# Designing a minibinder against RsfS

A tryptophan on a strand marks this site on the ribosomal silencing factor RsfS from Halobacteroidaceae, where greasy side chains lie among charged ones. The binder is a 92-residue helical miniprotein. All structures and binding effects here are predicted by computation; none is measured.

Target: MELGDVETNKLAKKIASAAAKKAEDLLVLDMREITTLADYFIICSGSSTPHVRAILNAIGDDLEEEVRPVRKEGTDNNRWIVLDYADVIVHIFHQEEREHYNLEKLWGDAKEVSWQDL

Starting binder: LEELLAELERRRRRLIEMSQQLPIQMQPRIDELDKKEKDDDDDDDDDDDENEAIIRLLKTLIRLYARRYRMVQYKIEENDRLYEMVKEALNQ

Structure prediction before any mutation:
């Protein structure tokens, strides 16, 4: 395991831990053997748009003083928020949008990991 | 310091590989998006909602690929600058 991998794993774990406080159906995918787009996807759901916003805020509150995303998208309607932490990409879906886009099926060959083991 | 130079060379090779793969992985998404947007004229049923979801997905993926590509370019430049600094330190 290279030094950069340790820092990315710690980042993914911290984000997933923060999201897990409020999110439903949290999934962490190891993307490293499938695509160069990212090292990890973190995908999770909220049952309403206020719930999606609460998940976003939980992540922000836990990480804000250590690391910030390079970009946030989808915060205008809170149905699909993308947080770009460079090597880690976070998808916060309203549960209807998660079923509709079916992102985890698109990347079905990705290895699901237990974020607690990172 | 010689070990650090070797590490920077390995890092550069990985970054170059990423830089080559990202456009290759992105191009099919661009092609599919272009095709979907040109097919708008046929689109007044349940397929329209599914097409809109696919278009939003493709646009999102393309933006992620483009940002990743730009970041990789910056990392290559930073890696090269660091390589030259370590080389100068070895010449001391």
């Amino acid at each position: 395991m290279e030094l950069g991998d340790v820092e990315t794993n710690k980042l993914a774990k911290k984000i997933a831990s923060a999201a897990a406080k409020k999110a439903e159906d949290l999934l962490v995918l190891d993307m490293r053997e499938i695509t160069t787009l990212a090292d990890y996807f973190i995908i999770c759901s909220g049952s309403s748009t206020p719930h999606v916003r609460a998940i976003l805020n939980a992540i922000g509150d836990d990480l804000e003083e250590e690391v910030r995303p390079v970009r946030k998208e989808g915060t205008d309607n809170n149905r699909w928020i993308v947080l770009d932490y460079a090597d880690v990409i976070v998808h916060i879906f309203h549960q209807e949008e998660r079923e509709h886009y079916n992102l985890e099926k698109l990347w079905g060959d990705a290895k699901e990991v237990s974020w607690q083991d990172l | 310091l010689e070990e650090l130079l070797a590490e920077l060379e390995r890092r550069r090779r990985r970054l170059i590989e990423m830089s080559q793969q990202l456009p290759i992985q992105m191009q099919p998404r661009i092609d599919e998006l272009d095709k979907k947007e040109k097919d708008d004229d046929d689109d007044d049923d349940d397929d329209d909602d599914e097409n809109e979801a696919i278009i939003r997905l493709l646009k999102t993926l393309i933006r992620l690929y483009a940002r990743r590509y730009r970041m990789v370019q910056y990392k290559i430049e930073e890696n090269d600058r660091l390589y030259e600094m370590v080389k100068e330190a070895l010449n001391q």

Each round mutates the incumbent, the best binder so far, and is judged against it.

## Round 1

Problem. Binder Ala53 touches target Tyr101, Leu57 touches target Trp80 and Tyr101, and Leu64 touches target Leu37, Asp84 and Ile89. Binder Arg68 hydrogen-bonds to the target's Thr36 and Leu37 backbone and pairs with its Asp39 and Asp87. Is the effect of Ala53Met/Leu57His/Leu64Ala/Arg68Gln on affinity positive, negative, or null?

Solution. Strongly negative, by prediction. No reliable pose emerges. Lost hydrophobic bulk and lost charge could both contribute.

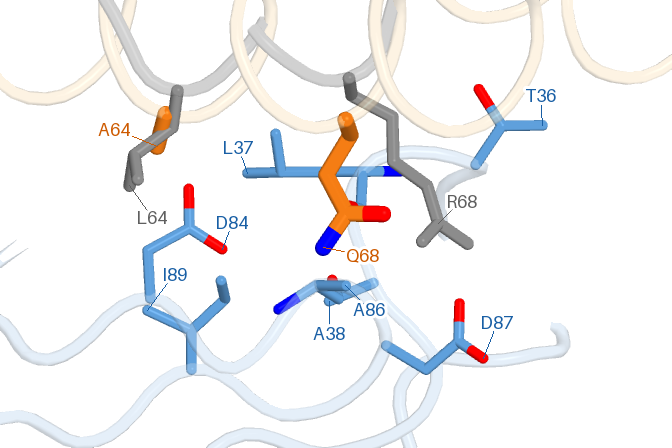
Arg68Gln/Leu64Ala overlaid on the incumbent's pose near target Leu37, Asp87 and Ile89, with old side chains gray, new ones orange and target residues blue. These views use one predicted model apiece and draw its polar contacts as dashes; only those that persist from model to model count as bonds in the text.

## Round 2

Problem. Binder Leu64 rests on target Leu37, Asp84 and Ile89. Does Leu64Thr alone reduce binding?

Solution. Yes, predicted binding falls sharply, and the pose is uncertain. Short, polar threonine probably cannot fill this largely hydrophobic patch.

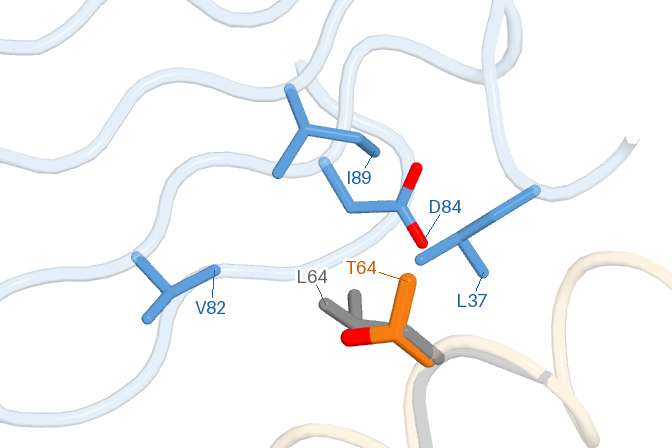
Leu64Thr overlaid on the incumbent's pose near target Leu37 and Ile89.

## Round 3

Problem. Binder Arg67 pairs with target Asp84 but lies against the like-charged target Arg71. Binder Arg68 grips the target's Thr36–Leu37 backbone, Asp39 and Asp87. Predict the consequence of Arg67Gln/Arg68Lys for target engagement.

Solution. Probably weaker engagement, with no dependable pose. Glutamine removes a possible repulsion but also a salt bridge, though either mutation could be responsible.

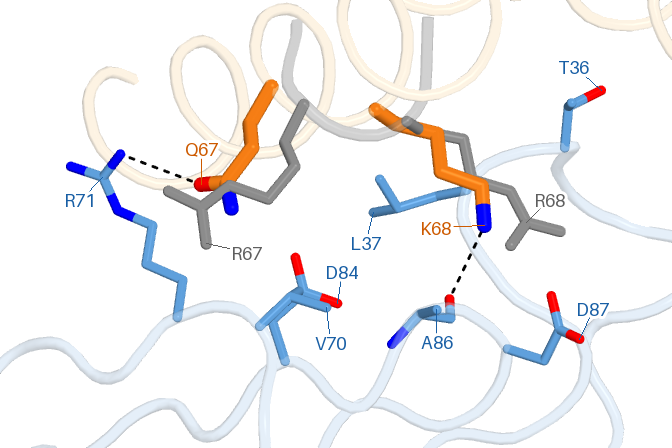
Arg67Gln/Arg68Lys near target Arg71, Asp84 and Asp87.

## Round 4

Problem. Binder Leu22, on the first helix, touches target Thr36; Leu57, on the second, touches target Trp80 and Tyr101. What's the effect of Leu22Ile/Leu57Phe on binding?

Solution. Negative, as modelled. The placement is unresolved. Both replacements are hydrophobic, so shape may matter at one or both positions.

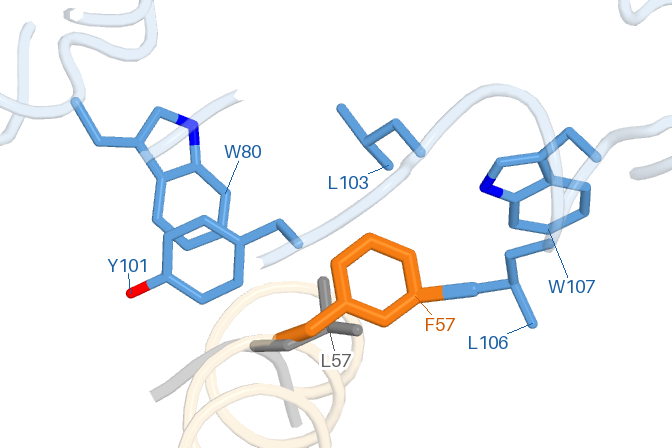
Leu57Phe near target Trp80 and Tyr101.

## Round 5

Problem. Binder Gln25 hydrogen-bonds to target Thr35 and Thr36, including the latter's backbone. Is the effect of Gln25Thr on affinity positive, negative, or null?

Solution. Negative in the prediction, without a trustworthy pose. Threonine can hydrogen-bond but is probably too short to reach this loop.

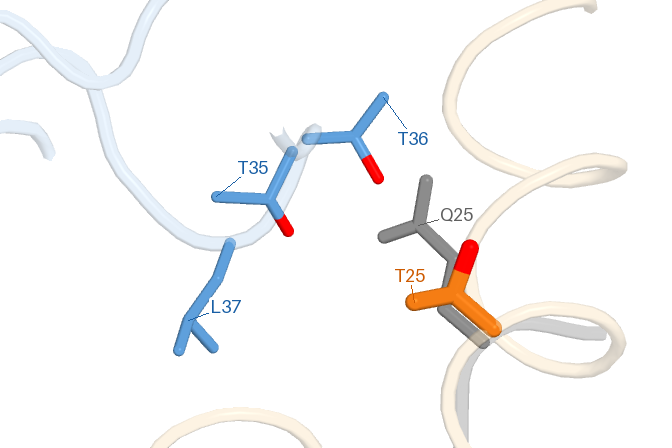
Gln25Thr overlaid on the incumbent's pose near target Thr35 and Thr36.

## Round 6

Problem. Binder Leu57 lies on target Trp80 and Tyr101, and Arg67 forms a salt bridge with target Asp84. Does Leu57Met/Arg67Lys reduce binding?

Solution. Yes, computed binding drops, and the pose is doubtful. Keeping hydrophobicity and charge is not enough; leucine's branching or arginine's broad tip may matter.

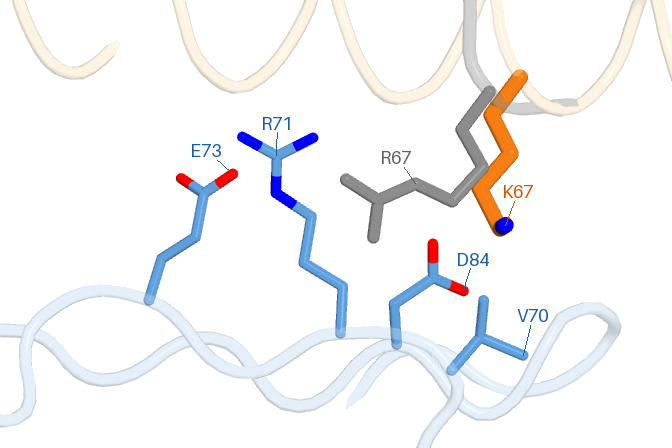
Arg67Lys near target Arg71, Glu73 and Asp84.

## Round 7

Problem. Binder Gln25 bonds to the target's threonines, Thr60 touches target Trp80, Arg63 pairs with target Glu73, and Leu64 covers target Leu37 and Ile89. Predict the consequence of Gln25Asn/Thr60Trp/Arg63His/Leu64Tyr for engagement.

Solution. Probably weaker engagement. No convincing pose results. The large rings may crowd the interface, while the shorter side chains may miss their partners.

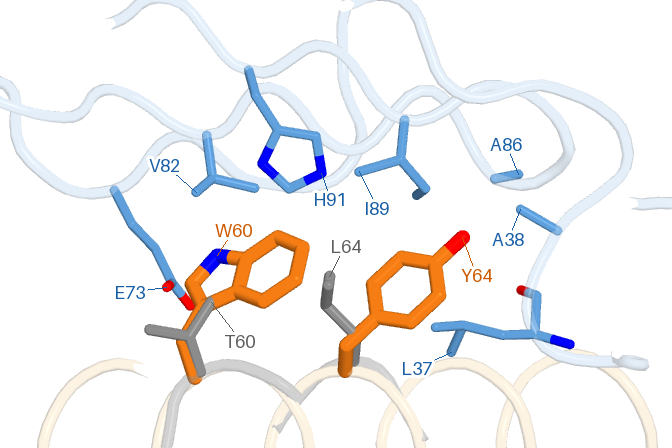
Thr60Trp/Leu64Tyr overlaid on the incumbent's pose near target Leu37, Glu73 and Ile89.

## Round 8

Problem. Binder Lys75, on the second helix, only grazes target Asp87. What's the effect of Lys75Arg on binding?

Solution. Positive, by prediction, and this variant becomes the incumbent. Arg75 forms a salt bridge with target Asp87, probably helped by arginine's longer reach.

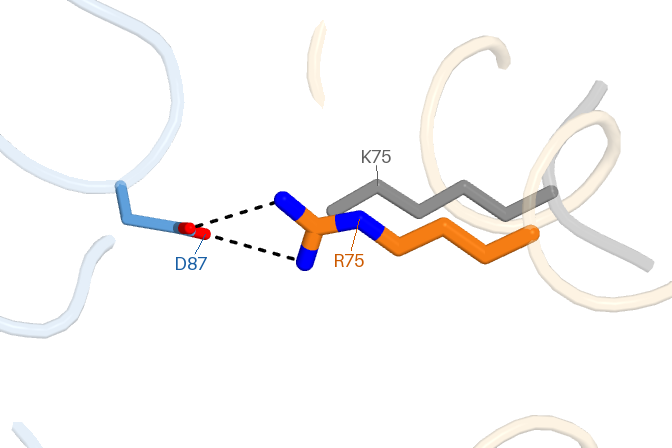
Lys75Arg beside target Asp87.

## Round 9

Problem. Binder Arg13 has no lasting target contact, and Met71 sits against target Ala86. Is the effect of Arg13Tyr/Met71Ile on affinity positive, negative, or null?

Solution. Positive, as computed, so both carry forward. Tyr13 has no steady partner either, and Ile71 still touches target Ala86. Elsewhere, binder Gln25 now rests on target Thr36, and Arg67 gains a salt bridge to target Glu73. The binder may seat better, but neither mutation earns sole credit.

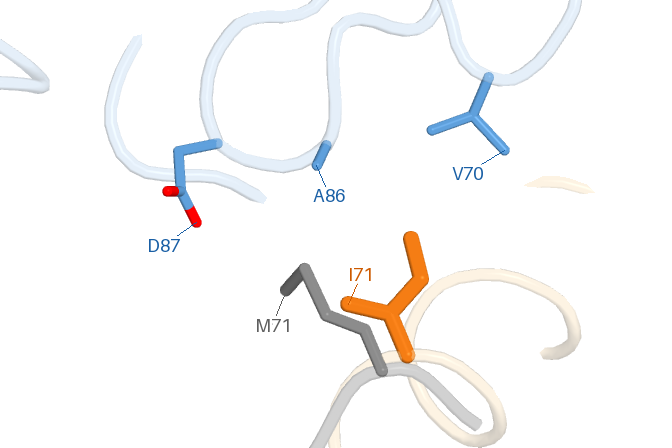
Met71Ile near target Val70 and Ala86.

## Round 10

Problem. Binder Leu64 contacts target Leu37 and Ile89, while the terminal Gln92 has no regular target partner. Does Leu64Thr/Gln92Asn reduce binding?

Solution. Yes, severely in the prediction, leaving no credible pose. Round 2 makes Leu64Thr the likely cause.

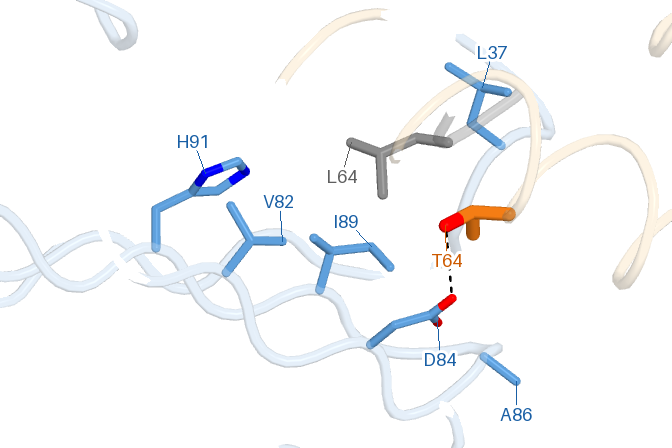
Leu64Thr near target Leu37, Val82 and Ile89.

## Round 11

Problem. Binder Val72, on the second helix, makes no persistent target contact. Predict the consequence of Val72Ser for engagement.

Solution. Probably much weaker engagement, with the pose undetermined. Target contacts do not explain this; valine may support the binder's own fold.

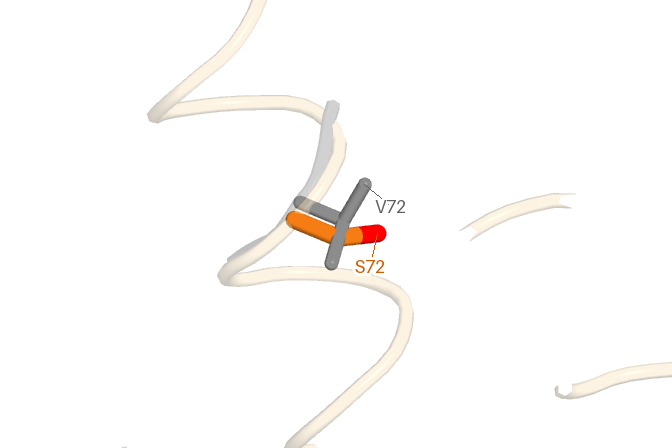
Val72Ser overlaid on the incumbent's pose, with no target residue close enough to draw.

## Round 12

Problem. Binder Arg29 brushes target Leu106, Ala53 touches target His100 and Tyr101, Leu57 touches target Tyr101, and Arg63 pairs with target Glu73. What's the effect of Arg29Glu/Ala53Ser/Leu57Ile/Arg63Leu on binding?

Solution. Negative, and heavily so as modelled. No pose is dependable. Leucine at 63 cannot form a salt bridge, which is one possible cause among several.

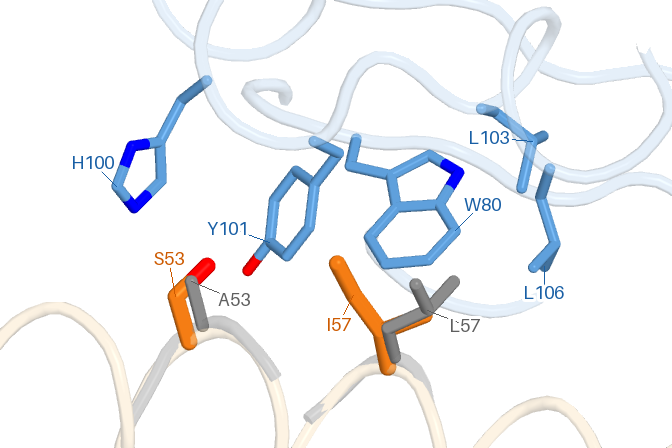
Ala53Ser/Leu57Ile overlaid on the incumbent's pose near target Trp80, His100 and Tyr101.

## Round 13

Problem. Binder Arg14 lies against target Glu2 in a salt bridge, and Leu57 touches target Tyr101. Is the effect of Arg14Lys/Leu57Ile on affinity positive, negative, or null?

Solution. Negative, by prediction. Yet Lys14 pairs with target Glu2 and Asp5, and Ile57 touches target Tyr101 and Leu106. These contacts do not readily explain the decline: new partners need not mean a better fit.

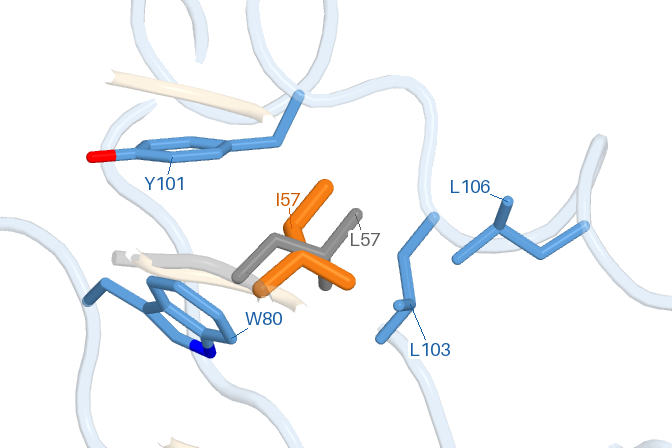
Leu57Ile near target Tyr101 and Leu106.

## Round 14

Problem. Binder Arg68 hydrogen-bonds to the backbone of target Thr36, Leu37 and Ala86, leans on Leu37, and pairs with target Asp39 and Asp87. Does Arg68Lys reduce binding?

Solution. No, predicted binding roughly holds, and the incumbent stays. Lys68 loses target Ala86 and Asp39 but keeps the rest, while binder Leu57 and Leu64 regain target Trp80 and Asp84, respectively. A long, positive donor seems sufficient here, casting suspicion on Arg67Gln in round 3.

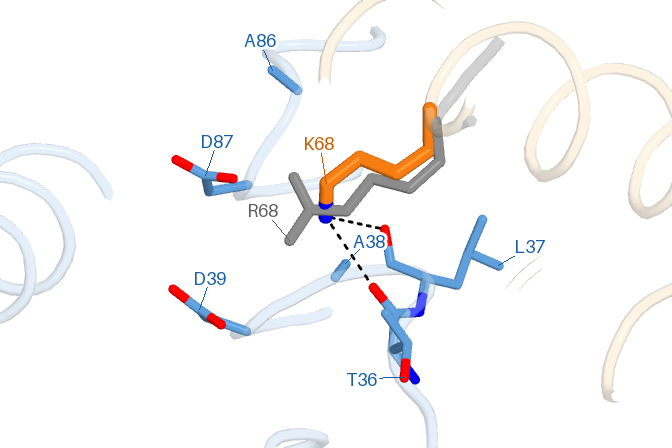
Arg68Lys near target Thr36, Leu37, Asp39 and Asp87.

## Round 15

Problem. Binder Gln25 bonds to target Thr35 and Thr36, Leu57 touches target Tyr101, Leu64 touches target Leu37 and Ile89, and Arg68 pairs with target Asp39 and Asp87. Predict the consequence of Gln25Glu/Leu57Arg/Leu64Met/Arg68Glu for engagement.

Solution. Probably far weaker engagement, with no reliable placement. Glu68 would face the target's aspartates and Arg57 would bring charge to an aromatic patch; both are plausible costs.

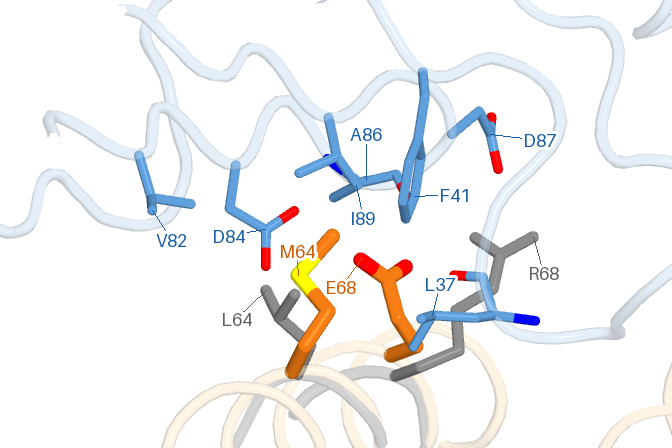
Leu64Met/Arg68Glu overlaid on the incumbent's pose near target Leu37, Asp87 and Ile89.

## Round 16

Problem. Binder Gln25 and Arg68 both hydrogen-bond to the target's Thr36 loop, and Arg68 also pairs with target aspartates. The binder's own Asp39 and Lys87 lack stable target contacts. What's the effect of Gln25Glu/Asp39Glu/Arg68Lys/Lys87Val on binding?

Solution. Positive, as computed, and all four enter the incumbent. Glu25 keeps its hydrogen bonds and now also rests on target Thr35. Lys68 holds the target's Thr36–Leu37 backbone and Asp87, while Glu39 and Val87 have no steady partners. Binder Tyr65 gains a hydrogen bond to target Thr35, and Leu64 regains target Asp84. A snugger fit around the threonines may help, though no mutation is isolated as the cause.

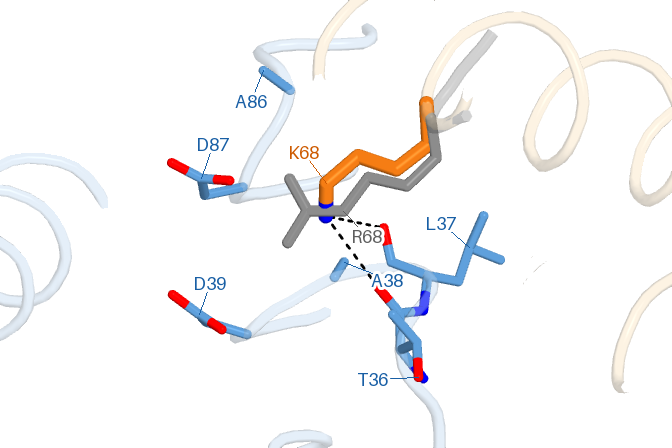
Arg68Lys near target Thr36, Leu37 and Asp87.

## Round 17

Problem. Binder Gln21 skims target Thr36, Glu25 bonds to target Thr35 and Thr36, Ala53 touches target His100 and Tyr101, and Leu64 touches target Leu37, Asp84 and Ile89. Is the effect of Gln21Thr/Glu25Tyr/Ala53Ile/Leu64Trp on affinity positive, negative, or null?

Solution. Strongly negative, by prediction, with the pose in doubt. Larger side chains at 25, 53 and 64 may overfill the interface.

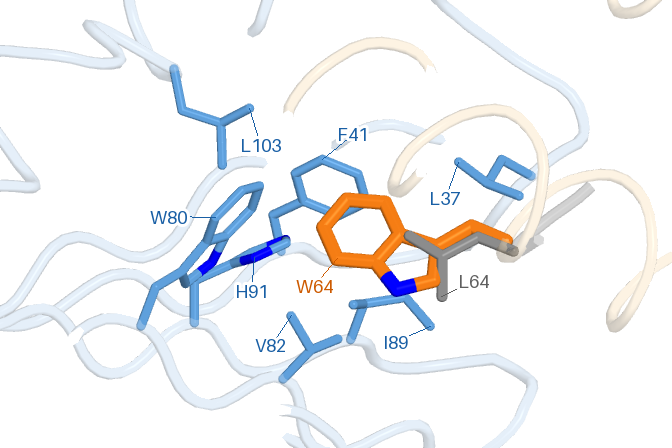
Leu64Trp overlaid on the incumbent's pose near target Leu37, Val82 and Ile89.

## What this target wants

The best design comes from round 16 and carries Arg13Tyr/Gln25Glu/Asp39Glu/Arg68Lys/Met71Ile/Lys75Arg/Lys87Val. It is predicted to bind far better than the start, with a confidently modelled interface.

Final binder: LEELLAELERRRYRLIEMSQQLPIEMQPRIDELDKKEKEDDDDDDDDDDENEAIIRLLKTLIRLYARKYRIVQYRIEENDRLYEMVVEALNQ

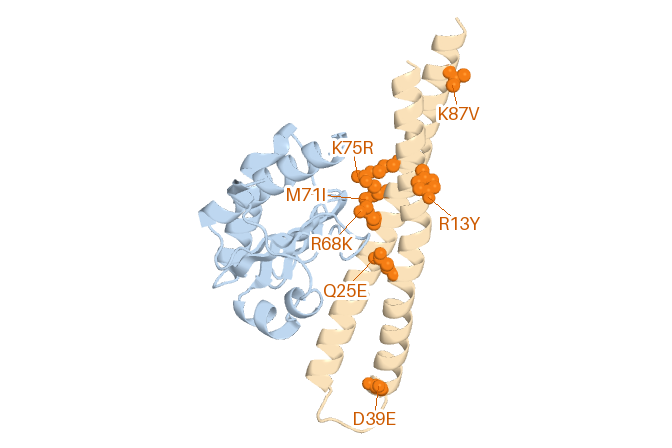
The final complex, with the target pale blue, the binder pale orange and side chains that differ from the start as orange spheres.

The predictions favor a hydrophobic center on the binder's second helix: Leu64 against target Leu37 and Ile89, and Leu57 against target Trp80 and Tyr101. Every variant replacing either leucine fares worse, although only Leu64Thr is tested alone. Small Ala53 and Thr60 sit against the same target aromatics, and Leu61 touches target Trp107.

Around that center, they favor positive side chains facing target acids: arginine at 75 and arginine or lysine at 68 for Asp87 and, on less direct evidence, arginines at 63 for Glu73, 67 for Glu73 and Asp84, and 14 for Glu2. Target Thr35 and Thr36 appear to suit a long hydrogen-bonding partner at 25, glutamine or glutamate.

The predictions discourage a short, polar residue at 64, threonine at 25 and serine at 72, despite that position's lack of steady target contact. More tentatively, they advise against bulky rings in the center and an acid at 68.